Designing a minibinder for a bacterial carrier domain-containing protein

The target is a bacterial carrier domain-containing protein, or possibly one domain of it: MDQLQQELLELICTTCNLPDVDLATIGPDDPLIGPDSPLGTDSLDALEIAVTIQKEYGVRMDSENTSRIVLQSVARLADYIKANR

The starting binder, and first baseline, has 92 residues: SPMIERALAELGSIIEEHEDILEEKKNKEGASPENVKALEKKVRRLKNLHEKYEREYFDPSVSEDDLLYRVQLTVQFAAGWSLEEALTIANN

Computed backbone of the complex, before any changes:
Amino acid sequence: MDQLQQELLELICTTCNLPDVDLATIGPDDPLIGPDSPLGTDSLDALEIAVTIQKEYGVRMDSENTSRIVLQSVARLADYIKANR
Amino acid sequence: SPMIERALAELGSIIEEHEDILEEKKNKEGASPENVKALEKKVRRLKNLHEKYEREYFDPSVSEDDLLYRVQLTVQFAAGWSLEEALTIANN
């Protein structure tokens, strides 16, 4: 897990109020959103993450559909940020 | 900005639609308590975001273009919930 991926997990936990999550247990390809996610986040959490990513990195997700694709994992999110900043 | 005002009004309208659906579900026998609670949480969080965006509209430190992005993205998520809610009702 690279530095950006680690920063993103920390930001997501802060955004979603998940202070007790052990980030070392979260794999770069683990789902970030939904019932199969180790974070237990929902679609509104996905929105708040997308909004926070724009505020913190200046990177926009073009639509709700793009947000769902990009937020599939922290690896996907990190790659998207690297490509769009 | 007319664009932000229209987007905020659209978000407000979607929130009202969800509130109407919520009241309808509370009044119907057989509605899933989990579905009602989930919808209540979503409506509350959307209302909080709407109020935040309305405050940001008058905040000179907030970029108008960035605010428009966030409001429009919020509208898209909220509209998507309306479709998901309809499918959930049909399956229950």

All structures and changes in binding described here are computed predictions, not experimental observations.

Trial 1. In the binder's third helix, Q76 rests against target S63 and hydrogen-bonds to the backbone of target E64, while F77 sits among target A46, L47, E64 and S67. What does Q76Y+F77T do?

Result: The pair is expected to hurt badly and is dropped. The binder can no longer be placed reliably on the target. Threonine is probably too small and polar to replace the phenylalanine ring, though the tyrosine may share the blame.

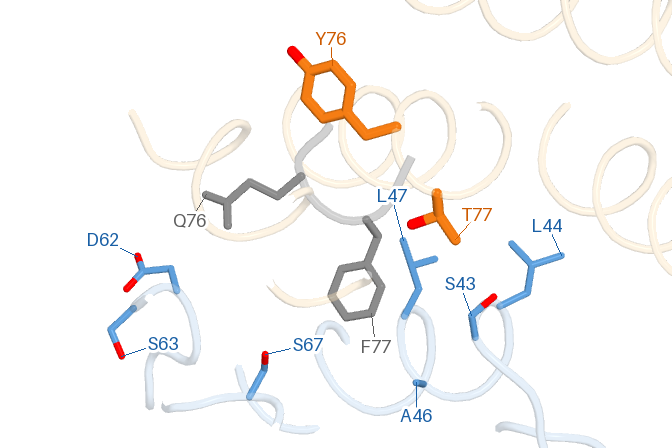
Q76Y+F77T near target A46, L47, S63 and S67, with old side chains gray, new ones orange and target residues blue. Here and below, any dashes link polar atoms that lie close in one sampled model; some don't hold up in repeat predictions, and the text doesn't count them.

Trial 2. On the binder's second helix, K41 just grazes target D42, and K42 just grazes target L44. How does K41R+K42M fare?

Result: It is expected to help, and it becomes the baseline. R41 forms a salt bridge with target D42, while M42 makes only light contact with target L44. Arginine's broad charged tip may reach the carboxylate more easily, but this trial cannot divide the credit.

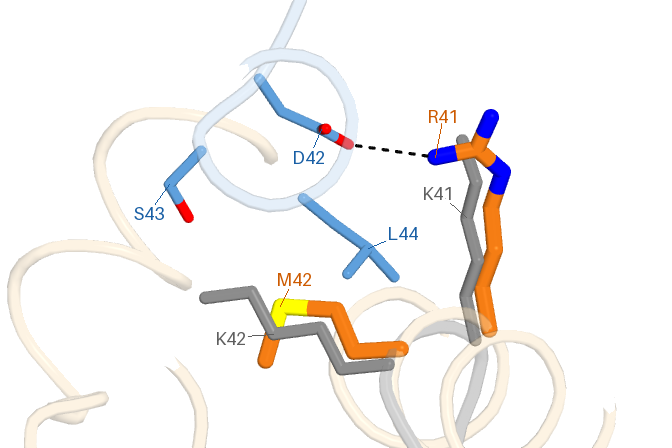
K41R+K42M beside target D42, S43 and L44.

Trial 3. Binder M42 lies at the edge of target L44. What if M42K restores the lysine, leaving R41 in place?

Result: Going back is expected to hurt, so M42 stays. The lysine only brushes target S43 and L44. Methionine therefore contributes in its own right, perhaps because an uncharged chain better suits a neighboring leucine, though such faint contacts explain little.

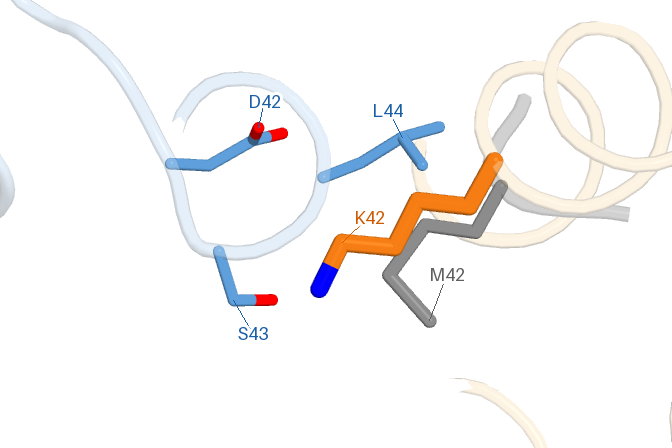
M42K with target D42, S43 and L44.

Trial 4. In the binder's third helix, Y69 lies against target Q54, R60 and M61 and hydrogen-bonds to the M61 backbone. Binder W81 hydrogen-bonds to target S43 and touches target L44. What comes of Y69V+W81H?

Result: These mutations are expected to hurt greatly, and neither is kept. No dependable bound arrangement emerges. Shrinking both aromatic side chains probably removes too much contact surface, although their separate costs are unknown.

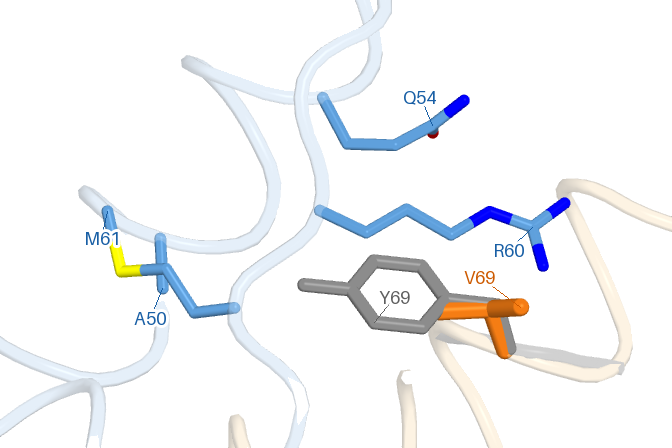
Y69V near target A50, Q54, R60 and M61.

Trial 5. Near the end of the binder's third helix, T88 has no lasting contact with the target, and I89 only skims target D42. What is the effect of T88W+I89R?

Result: The change is expected to hurt, and the baseline stands. Neither new side chain engages the target. Elsewhere, binder R41 loses its salt bridge to target D42 and binder D66 stops resting on target Q54. These indirect losses may outweigh the relief of binder K52 parting from the like-charged target K55.

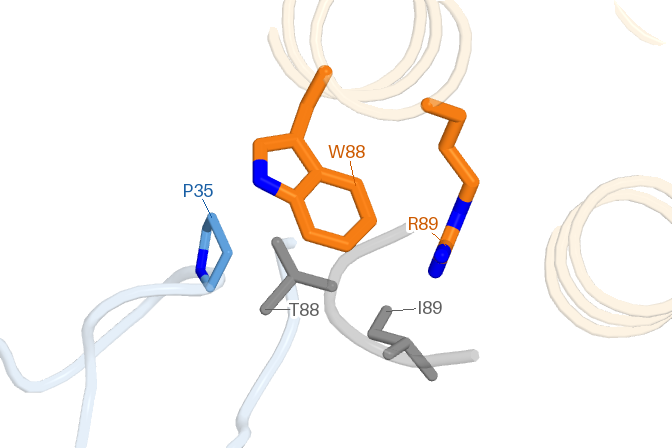
T88W+I89R shown with target P35.

Trial 6. Binder Y69 contacts target Q54, R60 and M61, with a hydrogen bond to the M61 backbone. What happens with Y69W alone?

Result: Tryptophan is expected to help and joins the baseline. It keeps the backbone hydrogen bond and the contacts with target Q54 and R60, and trades packing against target M61 for V51. The larger ring plausibly covers more nonpolar surface while still donating a hydrogen bond. Elsewhere, binder F77 gains target S43, binder K52 moves clear of target K55, and binder D66 loses its hold on target Q54.

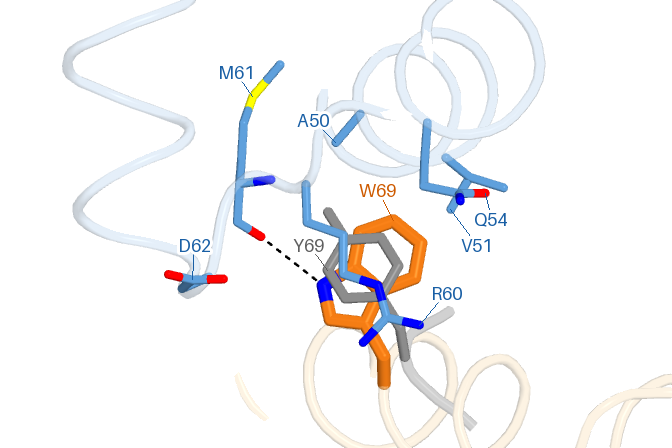
Y69W among target V51, Q54, R60 and M61.

Trial 7. In this baseline, binder M42 rests on target L44, and L73, in the binder's third helix, touches target L47 and S63. How does M42F+L73F compare?

Result: It is expected to hurt severely and is set aside. The binder shifts, leaving F42 without a steady partner and F73 touching only target L47. Binder W69 loses target V51 and its bond to the M61 backbone. A rigid ring at 73 may wedge the helix out of position, but the loss of methionine at 42 could also matter.

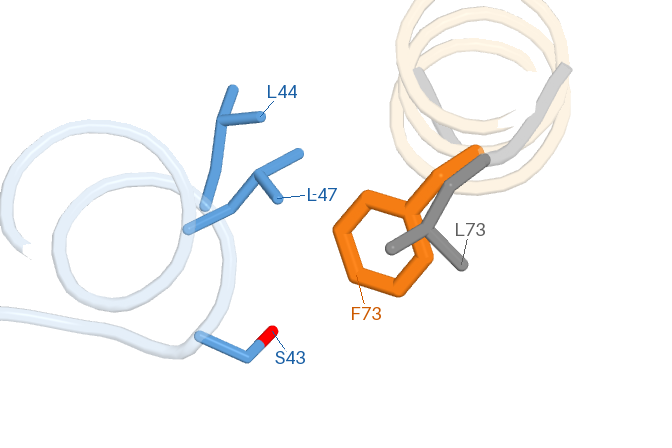
L73F beside target S43, L44 and L47.

Trial 8. From the binder's second helix, R45 forms salt bridges with target D42, D45 and E48 and leans on target L44. Binder Q76 meets target S63 and the E64 backbone. What follows from R45P+Q76M?

Result: Together they are expected to hurt a great deal, so the baseline is unchanged. The variant has no trustworthy placement on the target. Proline removes the charge facing an acidic patch and tends to disrupt helices, which makes it a likely cause, though Q76M is not tested separately.

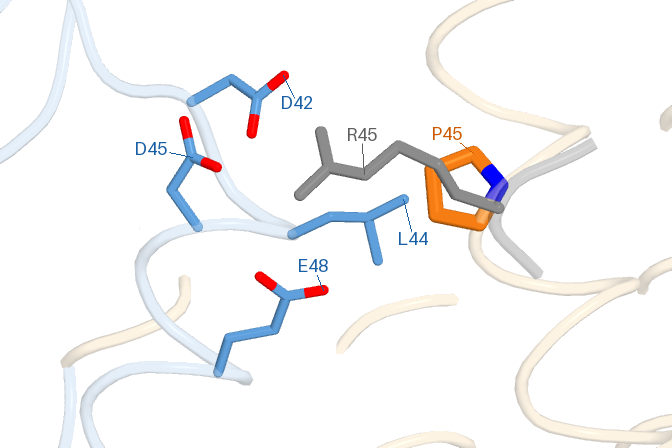
R45P facing target D42, L44, D45 and E48.

Trial 9. Binder R45 pairs with that same acidic patch, while binder W69 spans target V51, Q54 and R60. Where does R45W+W69Y leave the design?

Result: This combination is expected to hurt and is not carried forward. W45 touches target L44 and E48 but cannot form salt bridges, and Y69 misses target V51. As the binder shifts, its L73 and Q76 lose target S63 and its T74 loses target L47. New salt bridges, from binder R41 to target D45 and binder K52 to target E48, apparently do not make up the difference.

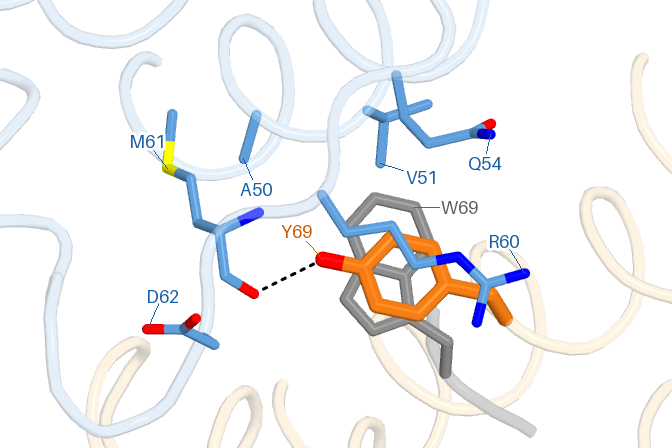
W69Y near target V51, Q54, R60 and M61.

Trial 10. L46, in the binder's second helix, sits against target L44. D66, in its third, has only glancing contact with target Q54 and R60. What about L46I+D66H?

Result: The pair is expected to hurt heavily and is discarded. How the binder would sit becomes uncertain. Isoleucine branches closer to the backbone and may fit poorly, while histidine removes a negative charge near target R60. Either could be responsible.

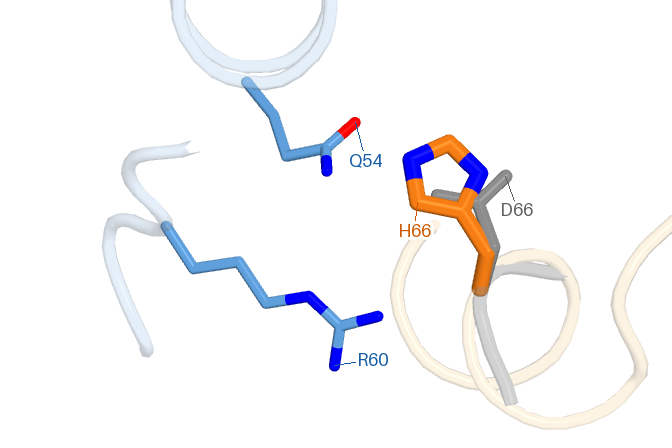
D66H next to target Q54 and R60.

Trial 11. T74, midway along the binder's third helix, touches target L47. What does T74Y bring?

Result: Tyrosine is expected to hurt, so threonine remains. Y74 reaches target L44, L47, E48 and V51, and binder D66 gains bonds to target Q54 and R60. However, the binder moves: its W69 loses target V51 and the M61 backbone, and its L73 loses target S63. The bulky ring seems to win its contacts at the expense of more useful ones.

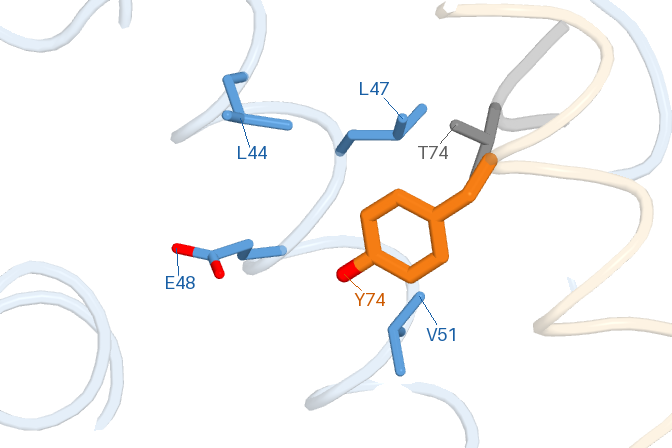
T74Y among target L44, L47, E48 and V51.

Trial 12. G12, in the binder's first helix, makes no consistent contact with the target. Binder W69 lies on target V51, Q54 and R60 and bonds to the M61 backbone. How does G12A+W69Y turn out?

Result: It is expected to hurt, and the baseline holds. Y69 keeps the hydrogen bond but exchanges target V51 for M61, and binder F77 loses target S43. This largely reverses trial 6, suggesting that the smaller ring is responsible, although an effect of G12A cannot be excluded.

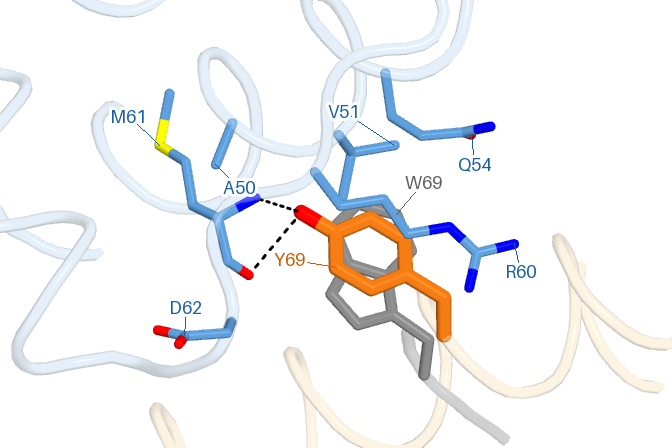
W69Y with target A50, V51, Q54, R60 and M61.

Trial 13. Early in the binder's third helix, D65 forms a salt bridge with target R60. What happens with D65Q?

Result: This single mutation is expected to hurt sharply, and D65 is retained. No convincing bound position is found. Glutamine is longer and neutral, so the likeliest explanation is that the charge pair helps hold this end of the helix on the target.

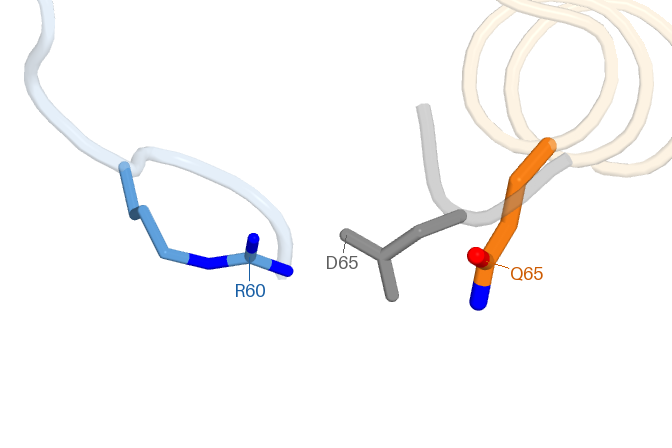
D65Q beside target R60.

Trial 14. Binder Q76 touches target S63 and hydrogen-bonds to the E64 backbone. Farther along the binder's third helix, S82 has no regular partner on the target. What does Q76E+S82I do?

Result: The pair is expected to help greatly and becomes the baseline. E76 keeps the backbone bond but loses target S63, while I82 settles against target S43 and L44. Binder W81 gains packing against target I33 and S43, and binder D66 forms a salt bridge with target R60, though binder F77 loses target S43. Covering the target's leucine with a nonpolar side chain is a plausible source of the gain.

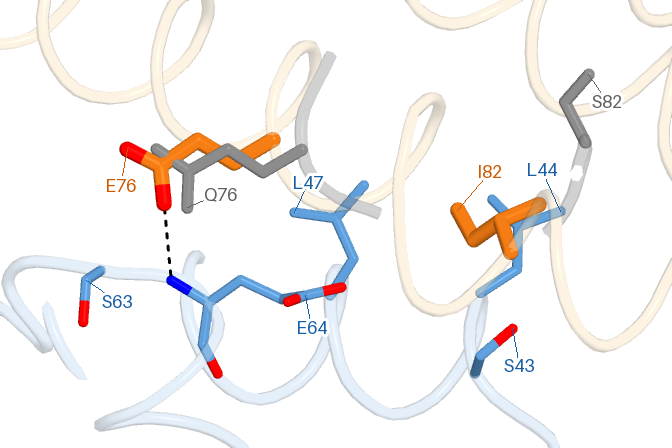
Q76E+S82I near target S43, L44, S63 and E64.

Trial 15. Binder E76 hydrogen-bonds to the backbone of target E64. What if E76Q restores glutamine while I82 stays?

Result: The reversal is expected to make little difference, and the baseline keeps E76. Glutamine makes the same hydrogen bond, so the charge appears unimportant. This points to S82I as the source of the gain in trial 14.

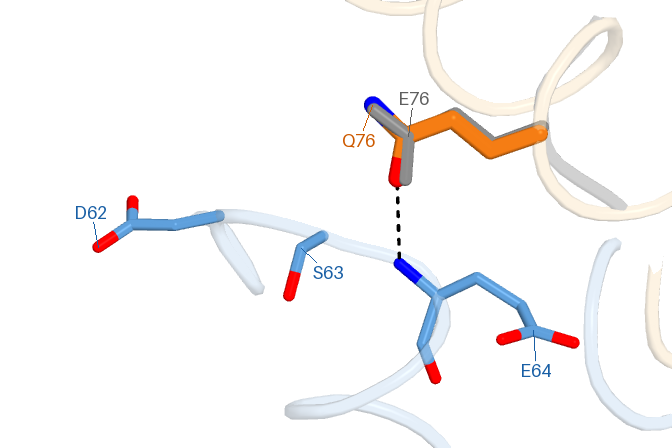
E76Q alongside target D62, S63 and E64.

Trial 16. Late in the binder's third helix, E84 forms a salt bridge with target R68. Binder E85 touches target S43 and hydrogen-bonds to its side chain and backbone, while lying near the like-charged target D42. How does E84W+E85K fare?

Result: These mutations are expected to hurt substantially and are left out. Neither new residue holds a contact with the target. Binder W81 also loses target A46 and a hydrogen bond to target E64, and binder D66 loses its bridge to target R60. Any relief of repulsion seems outweighed by the lost polar bonds, though neither mutation can be blamed alone.

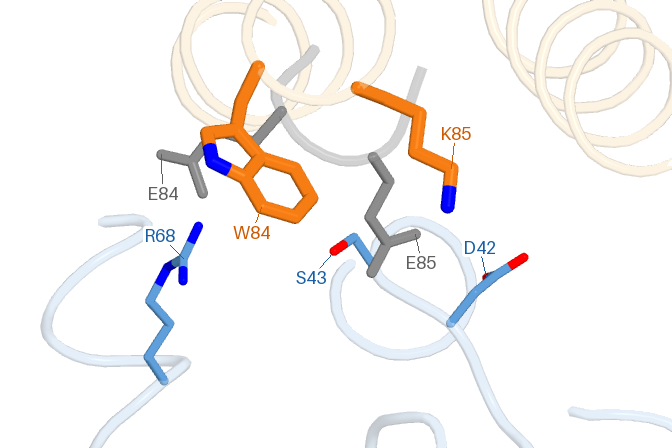
E84W+E85K with target D42, S43 and R68.

The best design overall comes from trial 14. It carries K41R+K42M+Y69W+Q76E+S82I and is predicted to bind far better than the starting binder.

Its sequence is: SPMIERALAELGSIIEEHEDILEEKKNKEGASPENVKALERMVRRLKNLHEKYEREYFDPSVSEDDLLWRVQLTVEFAAGWILEEALTIANN

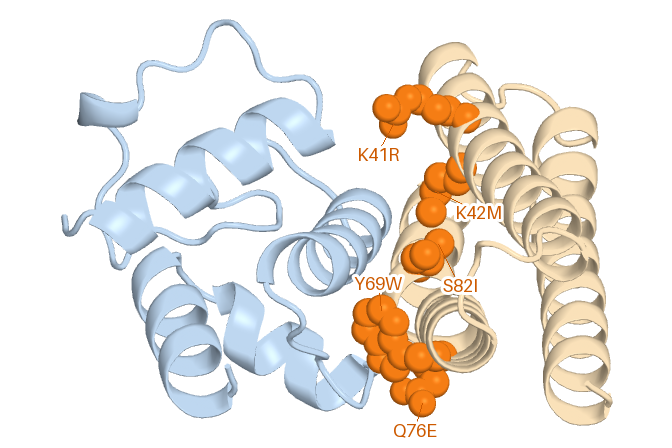
The whole final complex, with the target pale blue, the binder pale orange and side chains that differ from the start as orange spheres.

What does this target want from a binder? The predictions favor a third helix with well-fitted nonpolar side chains. The clearest gains are tryptophan at binder position 69, reaching target V51 while bonding to the M61 backbone, and isoleucine at 82, covering target S43 and L44. Between them, binder L73, T74 and F77 surround target L47, and binder W81 reaches target I33 and S43. On the binder's second helix, L46 meets target L44, and methionine is preferred to lysine at 42.

Around this core, the predictions favor complementary charges: binder arginines at 41 and 45 for the target's D42, D45 and E48 patch, aspartates at 65 and 66 for target R60, and glutamate at 84 for target R68. Binder E85 supplies hydrogen bonds to target S43, and either glutamate or glutamine serves at 76. Many of these preferences rest on paired mutations, but the one for D65 is tested alone.

The predictions argue against neutralizing D65, giving up the other charge pairs, shrinking the interface aromatics or putting proline in a contact helix. They also disfavor a large ring at 74, and possibly at 73, where added bulk appears to push the binder away from contacts it already makes.